# Fitting a nanobody to a charged helical surface

How can a binder cover exposed hydrocarbon when charged side chains lie all around it? That is the problem posed by this site on a putative pterin-4-alpha-carbinolamine dehydratase from Bacteroidota. Its helices and neighbouring loops mix leucines with glutamates, lysines and an arginine, and burying a charge without a partner is costly.

The target sequence: MKPVLTDSELHLAIPTLKAWKIENDHLVKHFRFDDFSEAFAFMSRVALLSEKLNHHAHWLAVYNKVSLSLQTHEAGGITEKDLEFARMVDDFAD

The starting nanobody (VHH): EVQLVESGGGLVQAGGSLRLSCVASGIIVSDHILAWYRQPPGNERDWVATIFSSGTGYADSVKGRFTVSRDNAKNTLYLQMNSLEPEDTATYYCWDLRNRIWGQGTLVTVSS

Predicted complex (target, then binder):
């Protein structure tokens, strides 16, 4: 099992990601799209990534807005699995 | 035992290039999130670049000039630094997220 990252380690790692924040022991990012179709396409890519990595985010979607919250549930915090997931999600938005 | 050993630092003129190496033992570089940080004289350690299994990321101050890469056969992380500026003068460190360890550092001095 990958270790839970300390606050100082997270602060060293956060600059490597695009606009992710730490909230309540989760790595959180908010996305906005042109319409629901684009938001759903993004969520579909996230779903495929989740299956590939066997790692699943909490997400909330309202029309063209999607919020993702990541942590490694079995570890009880943010691990490098969450960082790799976040990095790969950032590629979808580019 | 996990070790990271940086090398390739030295004195270079502004506009020049250097390639830093970070040789790892006790880990497999392709399996780890690895990063370069730098500490300018009298300042705090700043993030430079990170390599993930899925890609790379760079600080804004080095984008377009620096490239992080790895050679899995040599178990080595590289930092290619081009168009060097005096502000790039610092001790450069490699860092392994999983084991929470730093190398000893390699000094880069960019003269004007």
């Amino acid at each position: 099992m990958k270790p839970v990252l300390t606050d100082s380690e997270l602060h060293l790692a956060i600059p490597t990601l695009k606009a992710w924040k730490i909230e309540n022991d989760h790595l959180v990012k908010h996305f906005r799209f042109d319409d629901f179709s684009e938001a759903f396409a993004f969520m579909s890519r996230v779903a495929l990534l989740s299956e590939k990595l066997n790692h699943h985010a909490h997400w909330l979607a309202v029309y063209n807005k999607v919020s993702l919250s990541l942590q490694t549930h079995e570890a009880g915090g943010i691990t490098e699995k969450d960082l790799e997931f976040a990095r790969m999600v950032d590629d979808f938005a580019d | 035992e996990v070790q990271l050993v940086e090398s390739g630092g030295g004195l270079v003129q502004a506009g020049g290039s250097l390639r830093l190496s970070c040789v790892a033992s006790g880990i497999i570089v392709s399996d780890h999130i690895l990063a370069w940080y730098r500490q300018p004289p009298g300042n705090e350690r700043d993030w430079v670049a990170t390599i993930f299994s899925s890609g790379t990321g760079y600080a804004d101050s080095v984008k377009g000039r620096f490239t992080v890469s790895r050679d899995n056969a040599k178990n080595t992380l590289y930092l290619q630094m081009n168009s060097l500026e005096p502000e790039d003068t610092a001790t450069y460190y490699c860092w392994d997220l999983r084991n929470r360890i730093w190398g000893q550092g390699t000094l880069v001095t960019v003269s004007s």

Every structure and outcome here comes from computer prediction, and none has been measured in an experiment. Residues are numbered sequentially along each chain, without an antibody numbering scheme.

At the start, the binder's CDR2 loop meets target T16, L83, E84, R87 and M88, while CDR3 reaches the stretch from target K2 to L12, along with E80. Binder I33 in CDR1 also touches the helix bearing target E80, and framework residues Y37 and W47 cover target L12, P15 and T16. Each round alters the current lead, the best design so far, and is judged against it.

## CDR2 and CDR3 among the target's charges

What happens with S54→D/L97→V, one substitution in CDR2 and one in CDR3?

The pair is predicted to weaken binding and is dropped. Binder S54 hydrogen-bonds to target E84 and R87 and touches M88, while binder L97 rests against target L5 and E80. The variant cannot be placed reliably. Aspartate may repel E84, and valine may fall short of L5, but the effects cannot be separated.

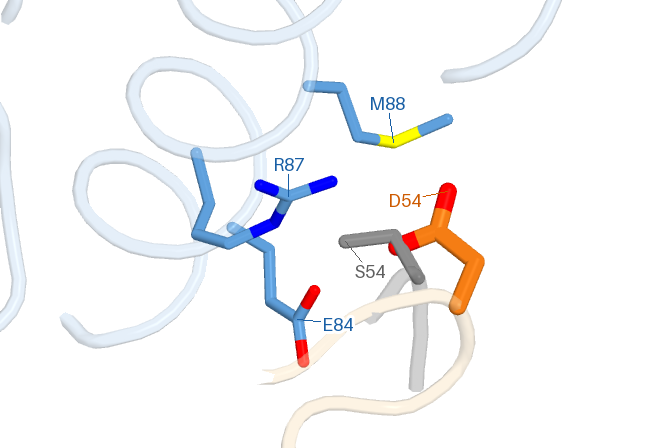
S54→D is overlaid on the earlier pose near target E84, R87 and M88, with the old side chain gray, the new one orange and target residues blue. Throughout, dashed lines are the polar contacts of just the one model drawn; the discussion ignores those that don't recur across predictions.

How does F52→L/S53→N fare in CDR2?

It is predicted to diminish binding, so the starting design stays. The ring of binder F52 lies against target T16, L83, E84 and R87, and binder S53 hydrogen-bonds to target E84 through backbone and side chain. No dependable pose emerges for the variant. Leucine may fill the ring's space poorly, or asparagine may disturb the bonding to E84.

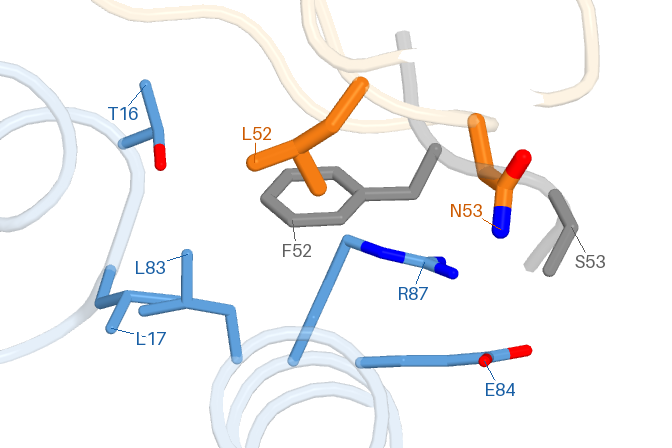
F52→L/S53→N is shown with target T16, L17, L83, E84 and R87.

What does R98→Q do in CDR3?

This substitution is predicted to weaken binding and is not kept. Binder R98 forms a salt bridge with target E80, although it also lies against the like-charged target K2. Glutamine removes both attraction and repulsion, and the variant's placement is uncertain. The salt bridge may matter more in this particular design.

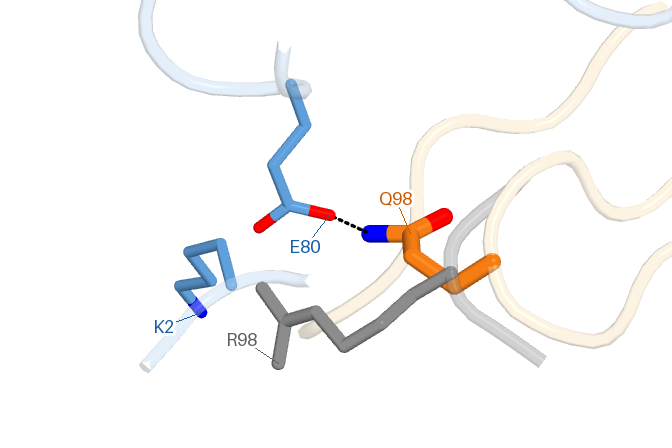
R98→Q appears beside target K2 and E80.

What follows from G57→N in CDR2?

Asparagine is predicted to boost binding greatly, and this variant becomes the current lead. Glycine makes no steady contact, whereas binder N57 hydrogen-bonds to the backbone of target T16 and to target R87. An amide can both donate and accept hydrogen bonds, which plausibly suits it to bridging these parts of the site. The gain comes even though binder F52 loses contact with target T16 and binder S54 loses its hydrogen bond to target E84.

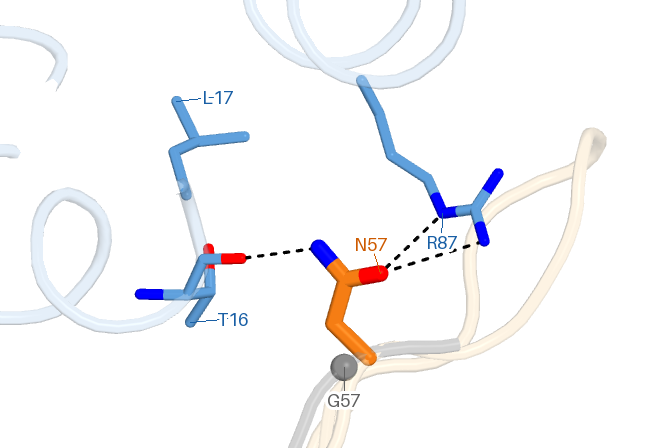
G57→N is drawn with target T16, L17 and R87.

How does the current lead respond to S54→T/R100→I, in CDR2 and CDR3?

Together they are predicted to diminish binding, and neither is retained. Binder T54 keeps serine's contact with target M88 and adds hydrogen bonds to E84 and R87. Binder I100 still touches target E9, but gives up arginine's salt bridge to it and the hydrogen bond to the backbone of target V4. Nearby packing also shifts. The loss at position 100 probably outweighs the gain at 54, though neither is tested alone.

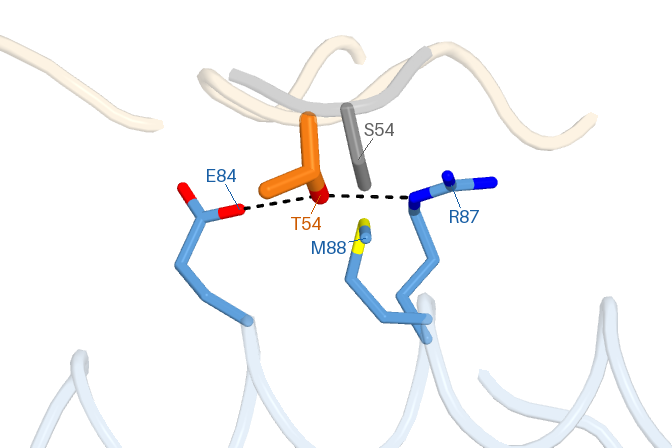
S54→T is shown near target E84, R87 and M88.

## The binder loops along the helix from E80 to D91

What comes of F52→W/G55→L, which enlarges two CDR2 residues?

The combination is predicted to weaken binding sharply and is set aside. In the current lead, binder F52 sits among target L17, L83, E84 and R87, while binder G55 only grazes R87. The variant has no reliable pose. Either larger side chain could crowd the helix, and replacing glycine could strain the loop.

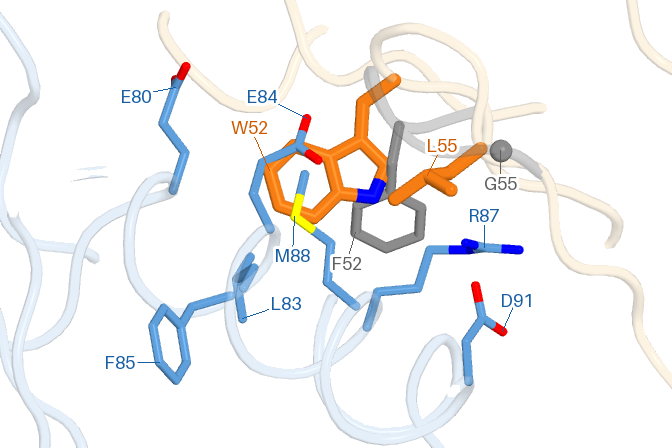
F52→W/G55→L is laid onto the earlier pose beside target residues including L83, E84, R87, M88 and D91.

What is the effect of S53→T in CDR2?

Predicted binding is essentially unchanged, and the current lead keeps serine. Threonine preserves the hydrogen bonds to target E84 and adds packing against it, while binder S54 gains hydrogen bonds to the same glutamate. There appears to be room for a branched side chain, but the contacts do not explain why no benefit follows.

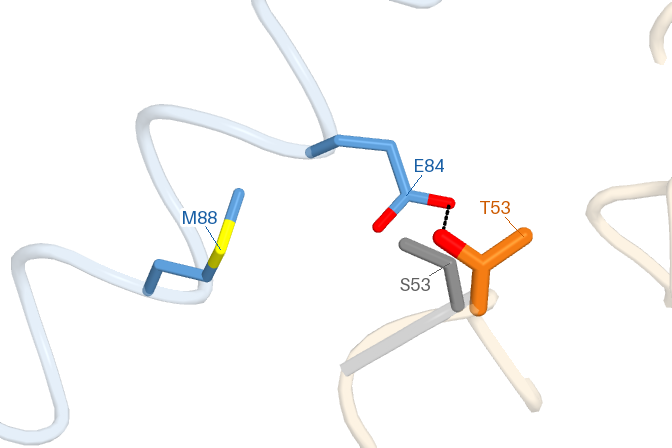
S53→T appears with target E84 and M88.

What about I33→K/S54→V, in CDR1 and CDR2?

These substitutions are predicted to diminish binding greatly and are discarded. Binder I33 lies against target E80 and E84, and binder S54 against target M88. Lysine might seem a natural partner for the glutamates, yet the variant finds no convincing placement. Burying its charge may cost too much, or valine may suit position 54 poorly.

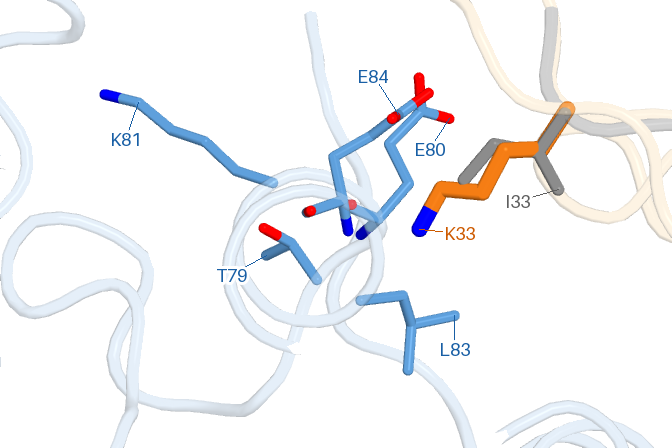
I33→K is overlaid on the earlier pose near target T79, E80, K81, L83 and E84.

How does L97→N play out in CDR3?

It is predicted to weaken binding severely, so leucine stays. Binder L97 contacts target L5, E80 and L83. Asparagine touches E80 and hydrogen-bonds to it, but loses both leucines. This suggests that covering the hydrophobic patch is worth much more here than adding a polar bond.

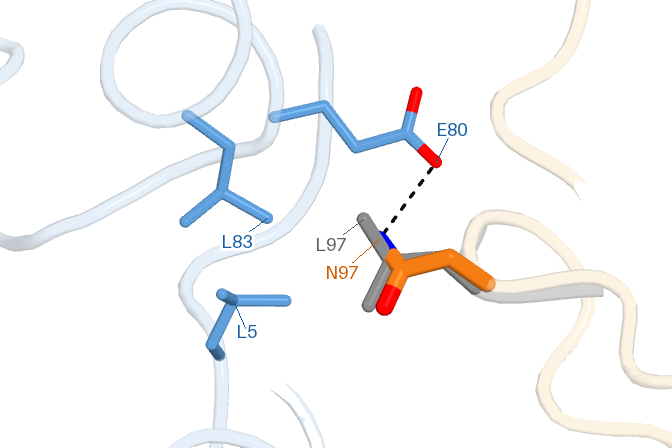
L97→N is shown with target L5, E80 and L83.

What does G55→P bring to CDR2?

Proline is predicted to diminish binding steeply and is not adopted. Binder G55 hardly reaches target R87, so lost contact is an unlikely explanation, and the variant's pose is unresolved. Glycine permits backbone angles that proline forbids, and the loop may depend on them.

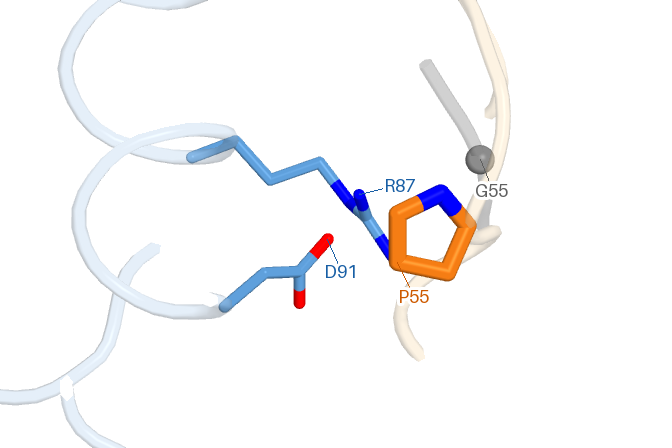
G55→P is laid onto the earlier pose near target R87 and D91.

And G55→W at the same position?

Tryptophan is also predicted to weaken binding greatly, leaving glycine in place. Again, a design that just brushes target R87 at this position gives way to one that cannot be positioned reliably. Similar results from such different side chains suggest a need for glycine's flexibility, its small size, or both.

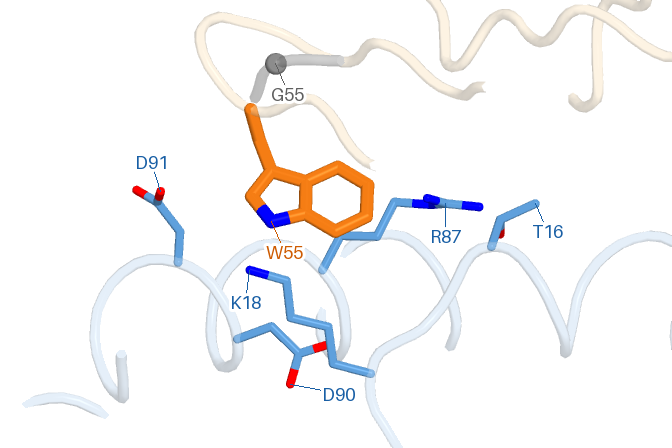
G55→W is drawn with target T16, K18, R87, D90 and D91.

## CDR2 and CDR3 across both helices

Where does S53→I/R98→N, in CDR2 and CDR3, take the design?

The pair is predicted to strengthen binding, and both substitutions enter the current lead. Binder I53 keeps the backbone hydrogen bond to target E84 and replaces serine's side-chain bond with packing, while binder S54 gains hydrogen bonds to E84. Binder N98 touches target E80 without a salt bridge and no longer puts a positive charge near target K2. Elsewhere, binder W95 gains contact with target A13, and binder I33 loses contact with target E84.

Relief of repulsion may help, but R98→Q also removes that charge and is predicted to weaken binding. The gain could therefore depend on I53, on asparagine specifically, or on their combination.

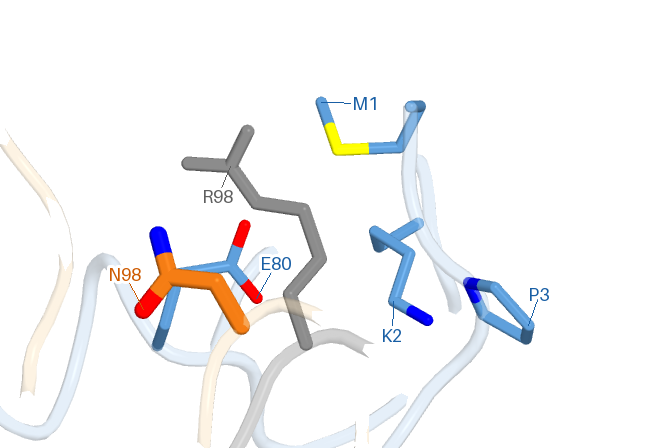
R98→N appears with target M1, K2, P3 and E80.

What results from T50→Y/L97→R, in CDR2 and CDR3?

This round is predicted to diminish binding heavily, and the current lead stands. The binder adopts a different pose. Its residue 50 trades a hydrogen bond and packing with target T16 for contact with target L12. Residue 97 leaves target L5, E80 and L83 to touch target P3, hydrogen-bond to the V4 backbone and form a salt bridge with E9. These new contacts apparently cannot replace the old arrangement, though either substitution could drive the shift.

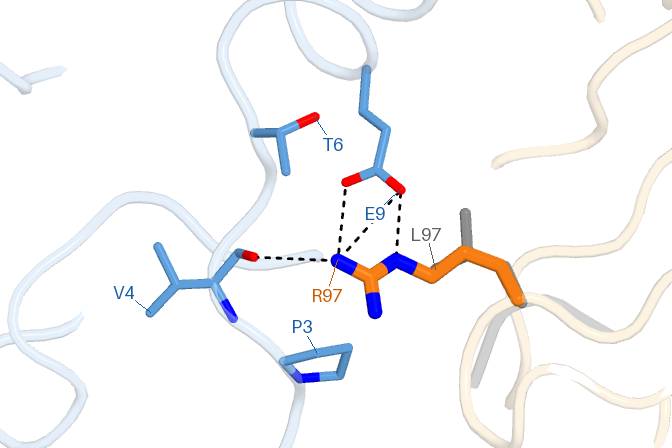
L97→R is shown near target P3, V4, T6 and E9, with the old binder laid onto the new pose.

How does T56→I fare in CDR2?

It leaves predicted binding about level and is not carried forward from this round. Threonine and isoleucine both only skim target R87, although binder F52 regains contact with target T16. This side chain seems to contribute little to the interface.

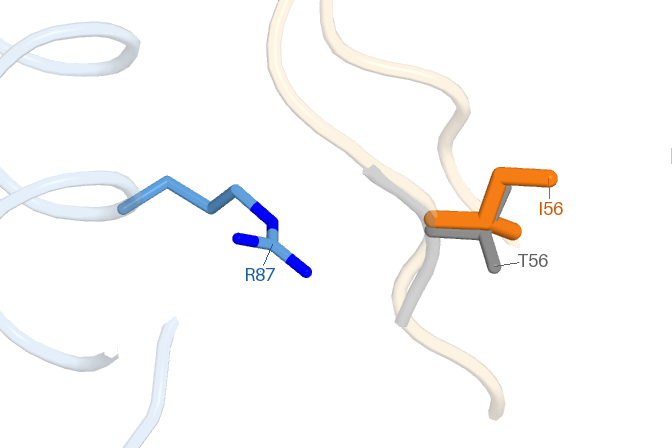
T56→I is drawn beside target R87.

What happens with T50→S/G55→A, both in CDR2?

Small as they are, these substitutions are predicted to weaken binding greatly, and both are dropped. Binder T50 rests on target T16 and hydrogen-bonds to it, while binder G55 scarcely meets target R87. The variant yields no trustworthy pose. Losing glycine fits the earlier results at position 55, but losing threonine's methyl group may also matter.

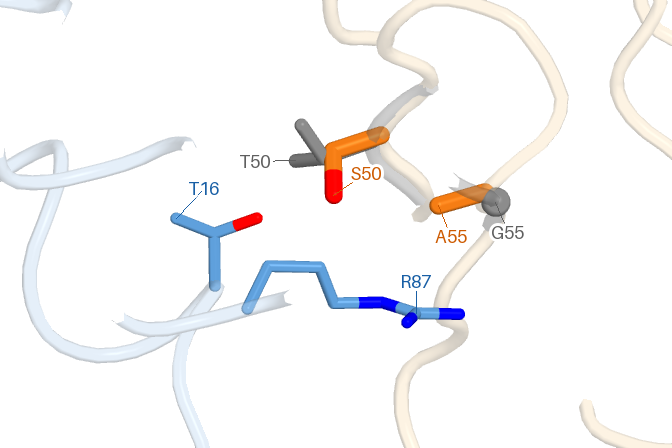
T50→S/G55→A is overlaid on the earlier pose with target T16 and R87.

What does T56→I/L97→W do across CDR2 and CDR3?

It is predicted to boost binding and becomes the current lead. Binder residue 56 still only grazes target R87. Binder W97 keeps leucine's contacts with target L5 and L83, loses E80, and extends over E9, L12 and A13. Binder W95 gives up target L12 and A13, while binder I33 regains target E84. Because T56→I alone makes little difference to the same design, tryptophan probably supplies the gain, its broad ring covering more of the hydrophobic patch.

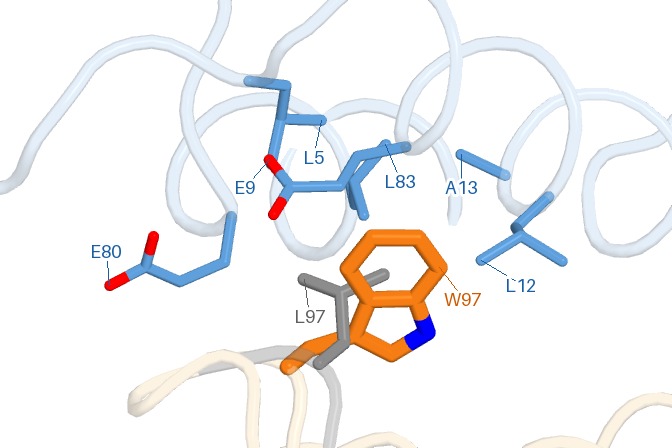
L97→W is shown among target L5, E9, L12, A13, E80 and L83.

What follows from I33→L/T50→D, in CDR1 and CDR2?

The pair is predicted to diminish binding sharply and is not kept. Binder L33 touches target E80 and E84, as isoleucine does. Binder D50 exchanges the hydrogen bond to target T16 for a salt bridge with target R87. Meanwhile binder N57 loses its hydrogen bonds to T16 and R87, merely resting against the arginine, and binder F52 loses target L17. Aspartate may be disrupting a more valuable network, although a role for leucine cannot be excluded.

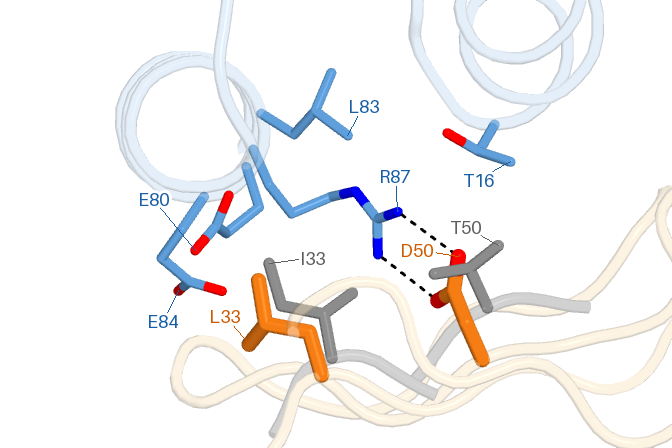
I33→L/T50→D appears with target T16, E80, L83, E84 and R87.

What is the effect of W97→D in CDR3?

Aspartate is predicted to weaken binding greatly, so tryptophan remains. Binder W97 spans target L5, E9, L12, A13 and L83, whereas the variant cannot be placed with confidence. A short acidic side chain would probably leave the leucines uncovered and repel target E9 and E80.

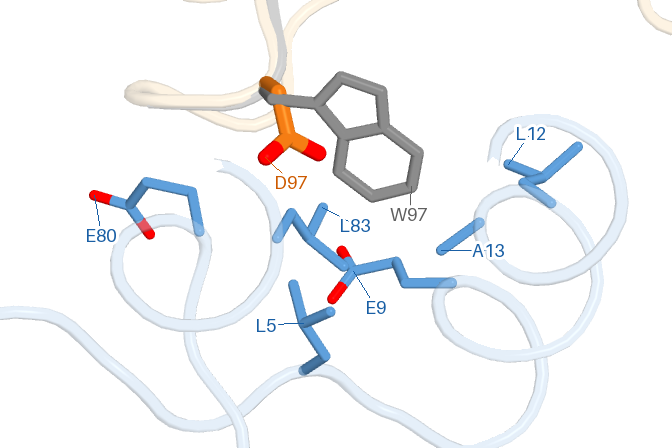
W97→D is laid onto the earlier pose among target L5, E9, L12, A13, E80 and L83.

## The whole interface

The best design overall carries S53→I/T56→I/G57→N/L97→W/R98→N, which together are predicted to strengthen binding greatly over the start, with a confidently modelled interface.

Its sequence: EVQLVESGGGLVQAGGSLRLSCVASGIIVSDHILAWYRQPPGNERDWVATIFISGINYADSVKGRFTVSRDNAKNTLYLQMNSLEPEDTATYYCWDWNNRIWGQGTLVTVSS

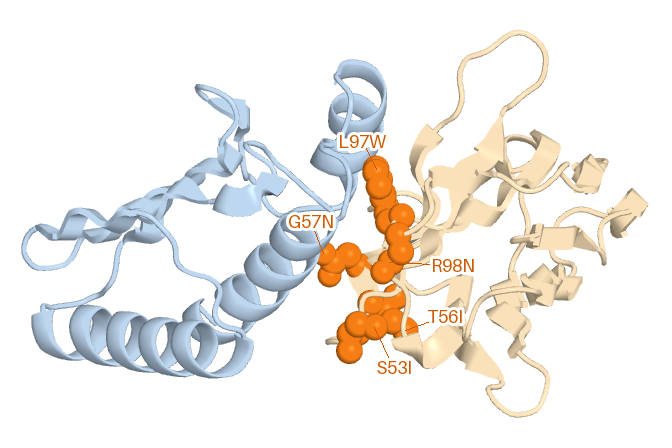
The whole final complex shows the target in pale blue and the binder in pale orange, with side chains that differ from the start as orange spheres.

What does this target want from a binder?

The predictions favor a broad hydrophobic side chain at binder position 97, with tryptophan covering target L5, L12, A13 and L83, and an amide at position 57 bridging target T16 and R87. Around these, they favor keeping aromatic F52 against target L17 and L83, the hydroxyls of T50 and S54 at target T16 and E84 respectively, and positive R100 paired with target E9 and E80. Those preferences, like that for hydrophobic I33, rest only on paired substitutions. Framework Y37, W47 and W102 add aromatic packing around target L12, P15 and T16, but are never varied.

Binder positions 53 and 56 accept isoleucine, and position 98 can lose its charge, at least as asparagine alongside I53. The predictions disfavor replacing binder G55, putting polar or charged residues at 97, and gaining a salt bridge at the expense of the hydrophobic patch or the hydrogen bonds of N57.